Scientist: The target is an HPt domain-containing protein from unclassified Paracoccaceae: MTAMTETRLSGSDLTQRVAQVRAGFLDTLDERILDLEGLKAMVIKGQKRGEALQAIANQAHRIRGVAGTLGFAALGALAGQVDDAFSAFCDAESRSHQQLRAFWKDGGPLLESMLDEMERLMDQ

The starting nanobody is: QVQLQESGGGLVQAGGSLRLSCTVSGRTDGTYAMGWFRQAAGKGREFVAAMRRRSGYTYHTDSVKGRFTISKDSAKNTMYLQMNSLKPEDTAVYYCAHGDSAGRYDSPESYDNWGQGTQVTVSS

A model of the two together, with the target as the first chain:
């Protein structure tokens, strides 16, 4: 009898609001993927590499904060790893093609894993 | 060196269906994305659909979502565009495209190889 209190109905309103905020974030993933793929292409093709690497770090940093807050734990973790790795490389002020190739051996696949998770979330 | 050949175009009445095929030959071990673009008379090439190689996730422009489906048959090295509920506005030359490096999947500049095109004409 008591299971039908107004308090239970108020909880469903809060749940719907959280779902709407999460859906709004998922709706941004398409454009974020497009931007990241463009930056990745700049790195691979040698076009403004320093700026592109820093922009990837900045994008990952923003995704890390939003995804973590909204409970997208896997994306938040991957974005955090990308943020940390790319930021550390950019701060080291690397100048050689050899240093970039060494970084990219692990950094590239890490970025791809973040992109794959973003696409997985769009599929649900 | 990747070579692309489209087929399956033709004349169809509004509401009808066509399936375009794109046969891919040559070196494909570096494929980043495959896509379909279209060009109506007097206009630039417009993004229709793409499949990202790594994840297999498919992208469609808003005007064709729910009507067009991109797919592939890896055994035949063939990409398809199933086009249902065709409208006169879909009239164009349709091109398949192949990109072997990263880039925005909705930009023609991200694709390195193009087919010669197949005409699709939708009569009212």

All structures and binding effects here are computed predictions, not laboratory measurements.

Numbering each chain sequentially, what does binder Arg52 to Lys in CDR2 do?

Colleague: Predicted affinity increases, making this mutant the best design so far. Arginine forms salt bridges with target Glu37, Glu112, Asp116 and Glu119, but lies near the like-charged Lys40. Lysine keeps the bridges to Glu37 and Glu119, while binder Ala102 loses contact with target Lys40. The smaller cation may fit better, though the contacts alone don't explain the gain.

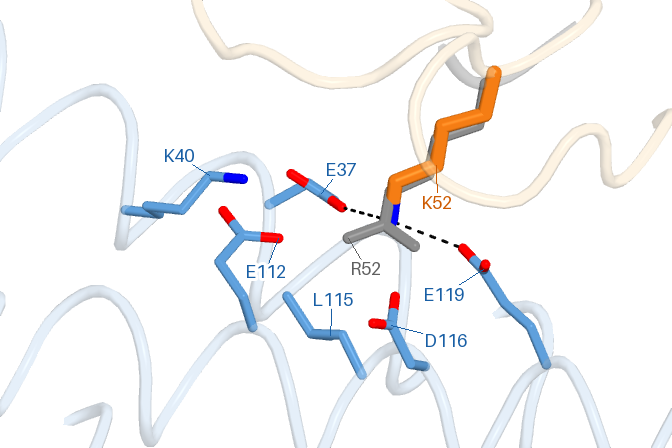
Binder Arg52 (gray) to Lys (orange), with target residues in blue, including Glu37, Lys40, Glu112 and Glu119. Here and below, any dashes link polar atoms that lie close in one sampled model; the text follows the consensus of the predictions, so the two can differ.

Scientist: What about binder Glu109 to Asn in CDR3?

Colleague: Predicted affinity is essentially unchanged, so Glu109 stays. Neither side chain makes lasting contact with the target. Binder Tyr32 stops packing against target Glu37, at no apparent cost.

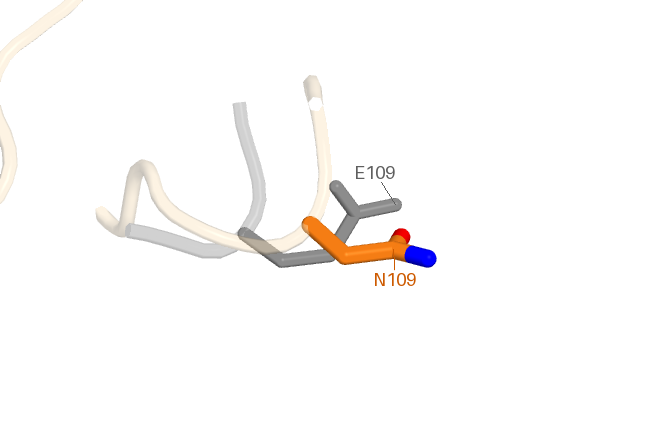
Binder Glu109 to Asn, with no target residue close enough to draw.

Scientist: And binder Gly103 to Phe, in the same loop?

Colleague: Predicted affinity decreases sharply. Glycine just grazes target Glu37 and Ala41, and with phenylalanine the nanobody has no reliable placement. There may be too little room for a ring.

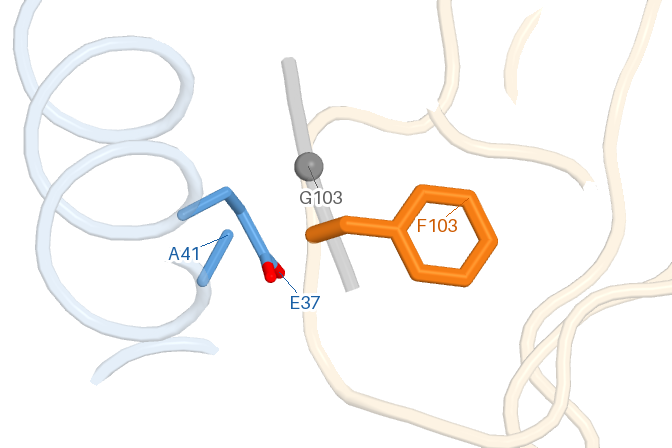
Binder Gly103 to Phe beside target Glu37 and Ala41.

Scientist: How does binder Gly103 to Arg fare?

Colleague: It brings a large decrease in predicted affinity. A flexible cation could in principle pair with target Glu37, but no dependable complex emerges, so glycine stays.

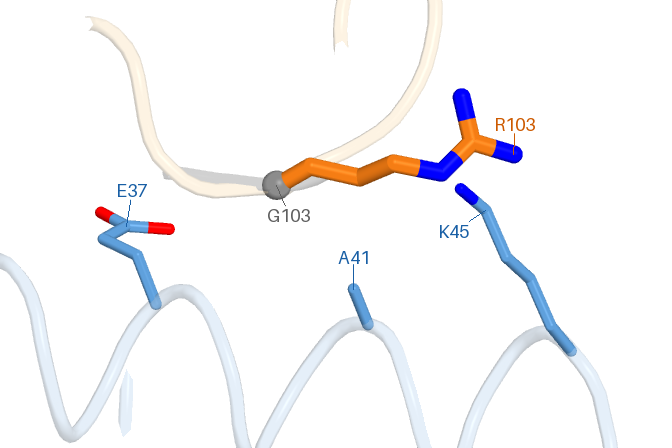
Binder Gly103 to Arg, overlaid on the earlier pose, with target Glu37, Ala41 and Lys45.

Scientist: In CDR2, what comes of binder Tyr57 to Arg?

Colleague: Predicted affinity decreases steeply. Tyrosine rests against target Glu119, Met122 and Asp123, whereas the mutant's placement is uncertain. Despite the nearby acids, the ring's packing seems more useful than a positive charge.

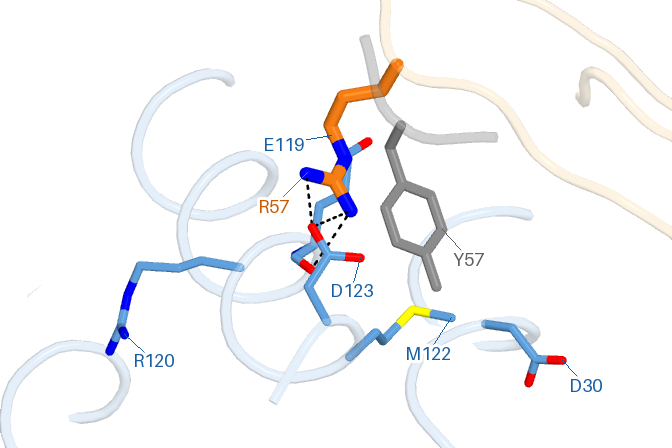
Binder Tyr57 to Arg near target Asp30, Glu119, Arg120, Met122 and Asp123.

Scientist: What happens with binder Asp106 to Glu in CDR3?

Colleague: There is a large decrease in predicted affinity. Aspartate lies against target Leu34, and glutamate leaves the binding mode unresolved. The charge is the same, so the extra length may disturb the loop or its fit.

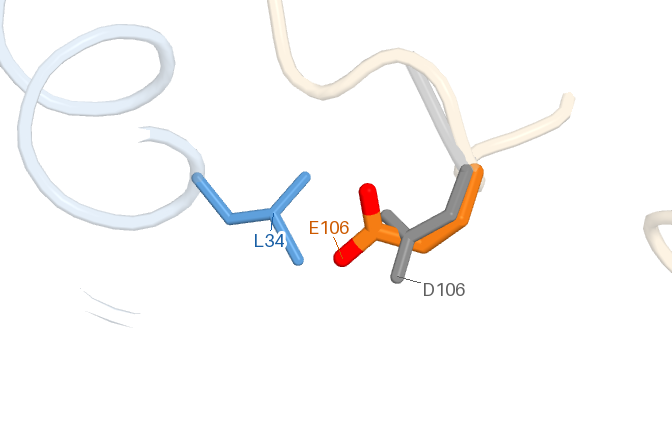
Binder Asp106 to Glu, overlaid on the earlier pose, with target Leu34.

Scientist: And binder Arg54 to Leu in CDR2?

Colleague: Predicted affinity decreases. Arginine packs against target Glu112 and forms salt bridges with it and Asp116. Leucine cannot pair with those acids, which may be why the mutant has no convincing placement.

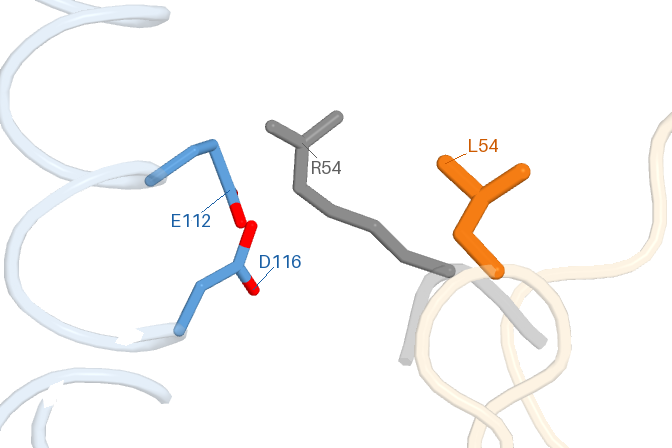
Binder Arg54 to Leu beside target Glu112 and Asp116.

Scientist: What does binder Tyr32 to Asp do in CDR1?

Colleague: It increases predicted affinity and joins Lys52 in the best design so far. Tyrosine packs against and hydrogen-bonds to target Glu37, while aspartate has no stable target contact. Elsewhere, binder Tyr57 gains a hydrogen bond to target Asp30, binder Tyr59 settles against target Leu34, and binder Ala102 loses its packing with target Ala41. The benefit may therefore come indirectly, from a shift in how the nanobody sits.

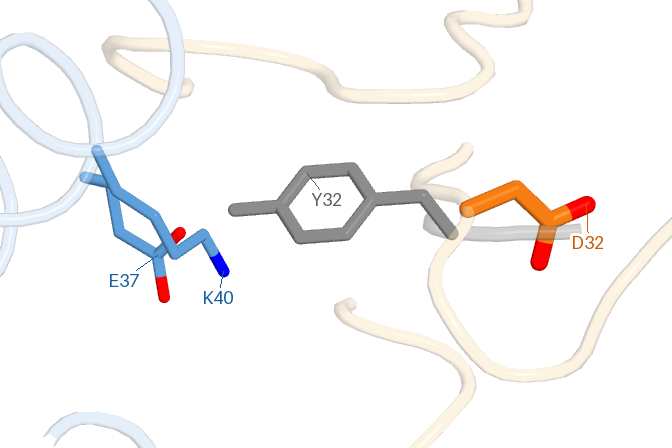
Binder Tyr32 to Asp near target Glu37 and Lys40.

Scientist: With Asp32 in place, what about binder Lys52 to Arg?

Colleague: Predicted affinity decreases greatly. Lysine now bridges target Glu37, Glu112 and Glu119, and restoring arginine leaves no trustworthy pose. Here lysine also lies near target Lys40, so its advantage more likely reflects shape than escape from repulsion.

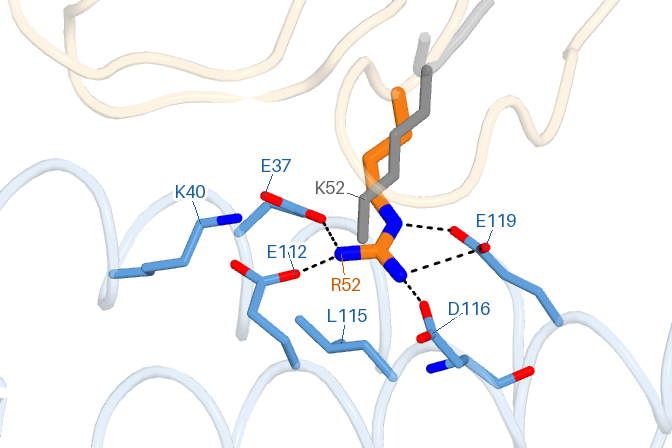
Binder Lys52 to Arg among target Glu37, Lys40, Glu112, Asp116 and Glu119.

Scientist: How about binder Tyr59 to Asp in CDR2?

Colleague: That mutation strongly decreases predicted affinity. Tyrosine leans on target Leu34, and the mutant cannot be placed reliably. Aspartate offers little surface to a leucine and might be repelled by target Asp30.

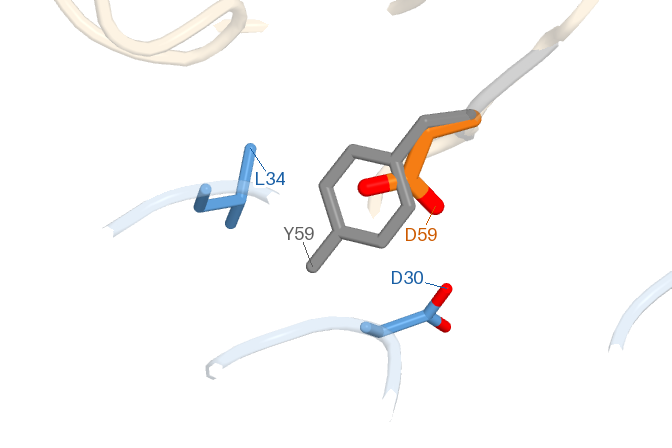
Binder Tyr59 to Asp, overlaid on the earlier pose, with target Asp30 and Leu34.

Scientist: What does binder Arg54 to Leu do in this background?

Colleague: The decrease in predicted affinity is large. Arginine's salt bridges to target Glu112 and Asp116 disappear, and leucine finds no lasting contact in exchange. This acidic patch appears to need a positive partner.

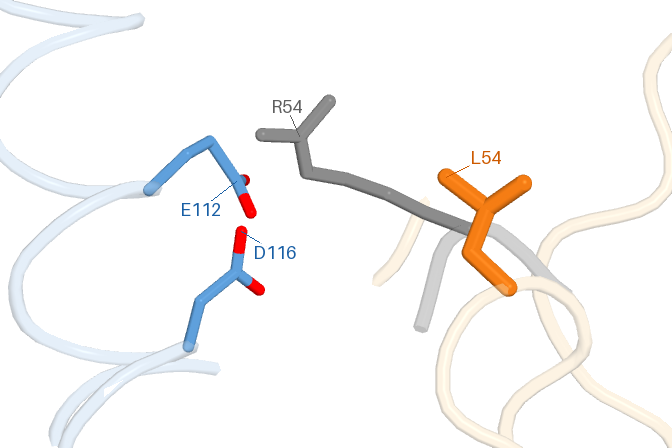
Binder Arg54 to Leu with target Glu112 and Asp116.

Scientist: And binder Tyr105 to Phe in CDR3?

Colleague: Predicted affinity increases greatly, so the best design so far now carries Phe105 with Asp32 and Lys52. Both rings pack against target Leu34 and Glu37. Removing the hydroxyl gives up a hydrogen bond to Glu37, while binder Ser55 gains packing against target Glu119. Perhaps that hydrogen bond doesn't repay the cost of stripping water from the hydroxyl, or the plain ring simply seats better.

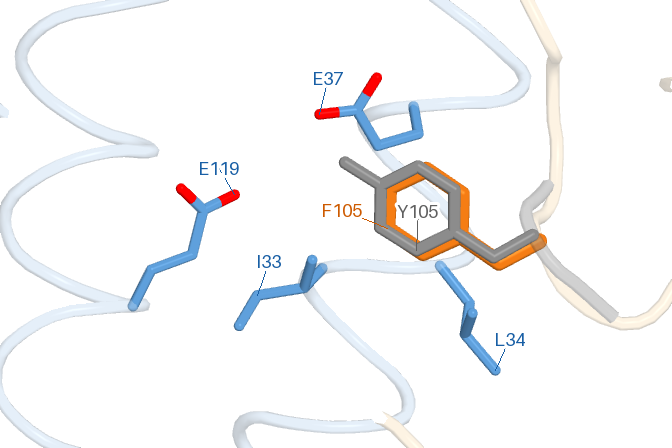
Binder Tyr105 to Phe beside target Ile33, Leu34, Glu37 and Glu119.

Scientist: What follows from binder Tyr59 to Arg?

Colleague: Predicted affinity decreases sharply. Tyrosine now lies against target Asp30 and Leu34. Arginine keeps the Leu34 contact and forms a salt bridge with Asp30, but binder Ser55 loses its packing against target Glu119. Since both charges fare poorly here, the aromatic ring is probably what suits this spot.

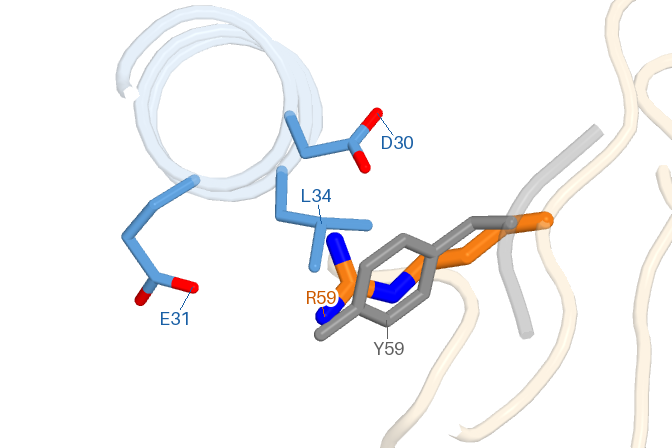
Binder Tyr59 to Arg near target Asp30, Glu31 and Leu34.

Scientist: What about binder Gly103 to Lys?

Colleague: A steep decrease in predicted affinity follows. Glycine skims target Glu37, Gly38 and Ala41, and lysine yields no dependable pose. Its long side chain may crowd that helix.

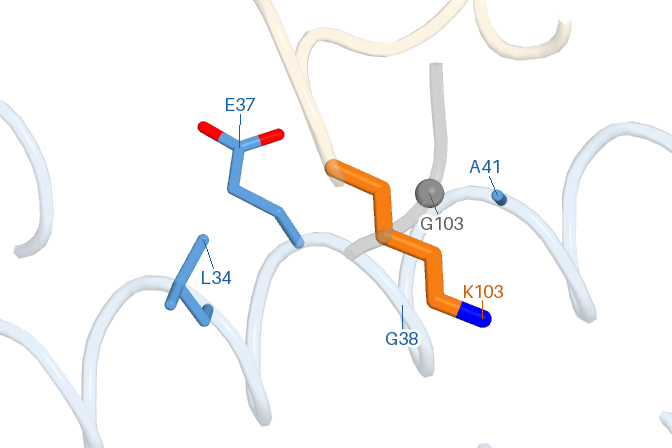
Binder Gly103 to Lys near target Leu34, Glu37, Gly38 and Ala41.

Scientist: How does binder Asp106 to Tyr turn out?

Colleague: It greatly decreases predicted affinity. Aspartate now only brushes target Leu34, yet tyrosine leaves the complex uncertain. So light a contact doesn't explain the loss. Taken with the glutamate mutant, it suggests that aspartate helps shape CDR3.

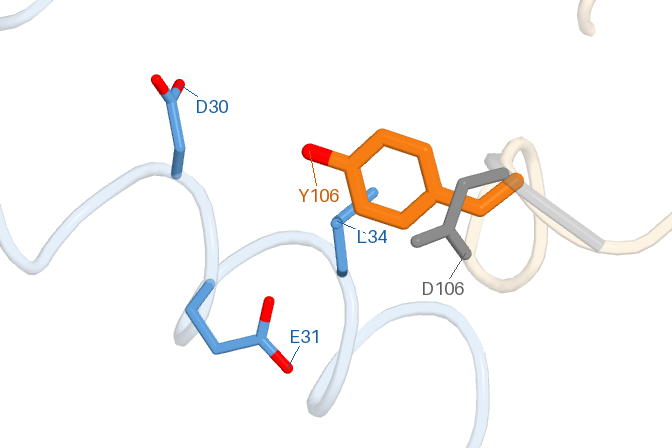
Binder Asp106 to Tyr, overlaid on the earlier pose, with target Asp30, Glu31 and Leu34.

Scientist: And binder Gly103 to Ser?

Colleague: Predicted affinity decreases by a wide margin. Even this small side chain, where glycine passes target Glu37, Gly38 and Ala41, leaves no reliable placement. The gap may be very tight, or the loop may need backbone angles that only glycine adopts easily.

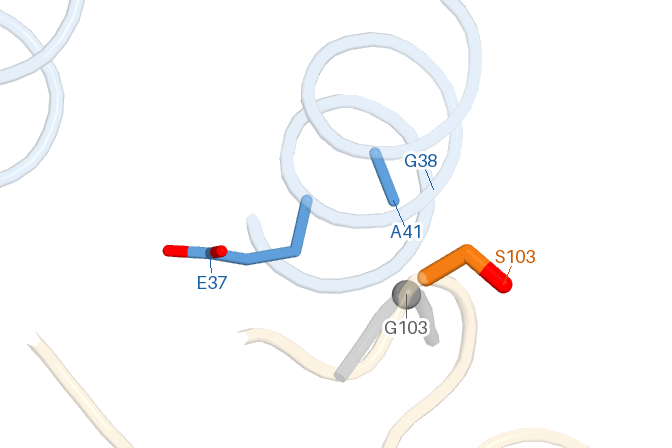
Binder Gly103 to Ser, overlaid on the earlier pose, with target Glu37, Gly38 and Ala41.

Scientist: What does binder Gly103 to Ile do?

Colleague: It causes a large decrease in predicted affinity. Glycine's close approach to the target helix gives way to an uncertain pose. Isoleucine branches next to the backbone, which could both crowd the helix and restrict the loop.

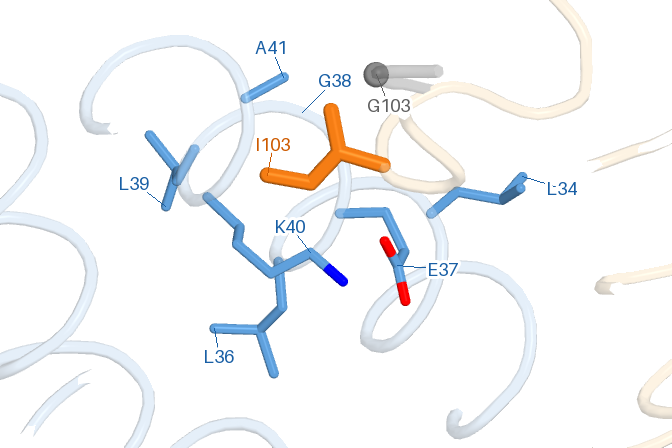
Binder Gly103 to Ile, overlaid on the earlier pose, with target residues including Glu37, Gly38 and Ala41.

Scientist: With Asp32 and Phe105 present, how does binder Gly103 to Arg fare?

Colleague: Again predicted affinity decreases sharply. Glycine lightly meets target Glu37, Gly38 and Ala41, while arginine gives no credible complex. The intervening mutations apparently haven't made this position more tolerant.

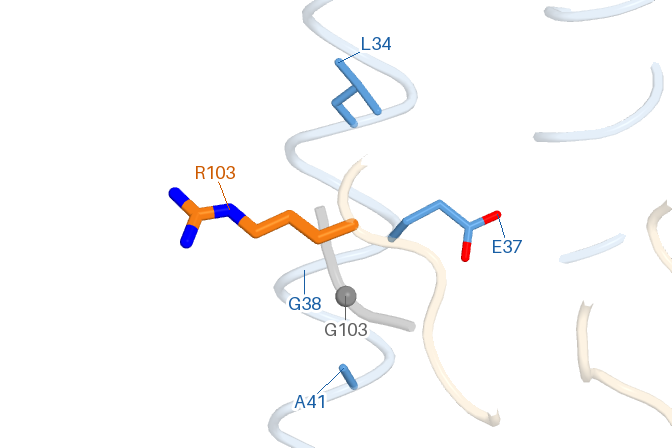
Binder Gly103 to Arg near target Leu34, Glu37, Gly38 and Ala41.

Scientist: Which design is best overall?

Colleague: The nanobody combining Tyr32 to Asp, Arg52 to Lys and Tyr105 to Phe. Its predicted affinity is far above the starting design's, and its interface is modelled with confidence. Its sequence is: QVQLQESGGGLVQAGGSLRLSCTVSGRTDGTDAMGWFRQAAGKGREFVAAMKRRSGYTYHTDSVKGRFTISKDSAKNTMYLQMNSLKPEDTAVYYCAHGDSAGRFDSPESYDNWGQGTQVTVSS

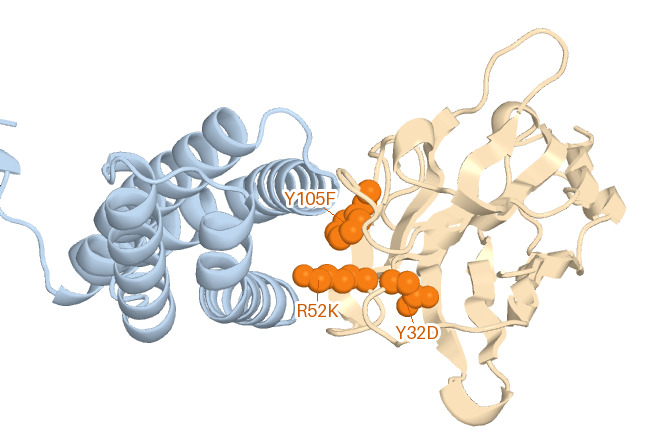
The whole final complex, with the target pale blue, the binder pale orange and the changed side chains Asp32, Lys52 and Phe105 as orange spheres.

Scientist: What does this target want from a binder?

Colleague: The predictions favor well-placed positive charges against its acidic helices. Binder Lys52 pairs with target Glu37, Glu112 and Glu119, and binder Arg54 with target Glu112 and Asp116. Binder Arg104 bridges target Glu31 and Asp35, binder Ser55 hydrogen-bonds to target Glu119, and binder Ser101 touches target Ile44, though no mutant tests those positions.

They also favor aromatic rings over the exposed hydrophobic residues: binder Tyr57 on target Ile33 and Met122, and binder Tyr59 and Phe105 on target Leu34. Within the binder, phenylalanine is preferred to tyrosine at 105, and aspartate to tyrosine at 32, probably for an indirect reason.

The predictions argue against replacing binder Gly103, enlarging Asp106, or putting arginine at 52 or leucine at 54. They also disfavor trading the rings at 57 and 59 for charges, even when a new salt bridge forms.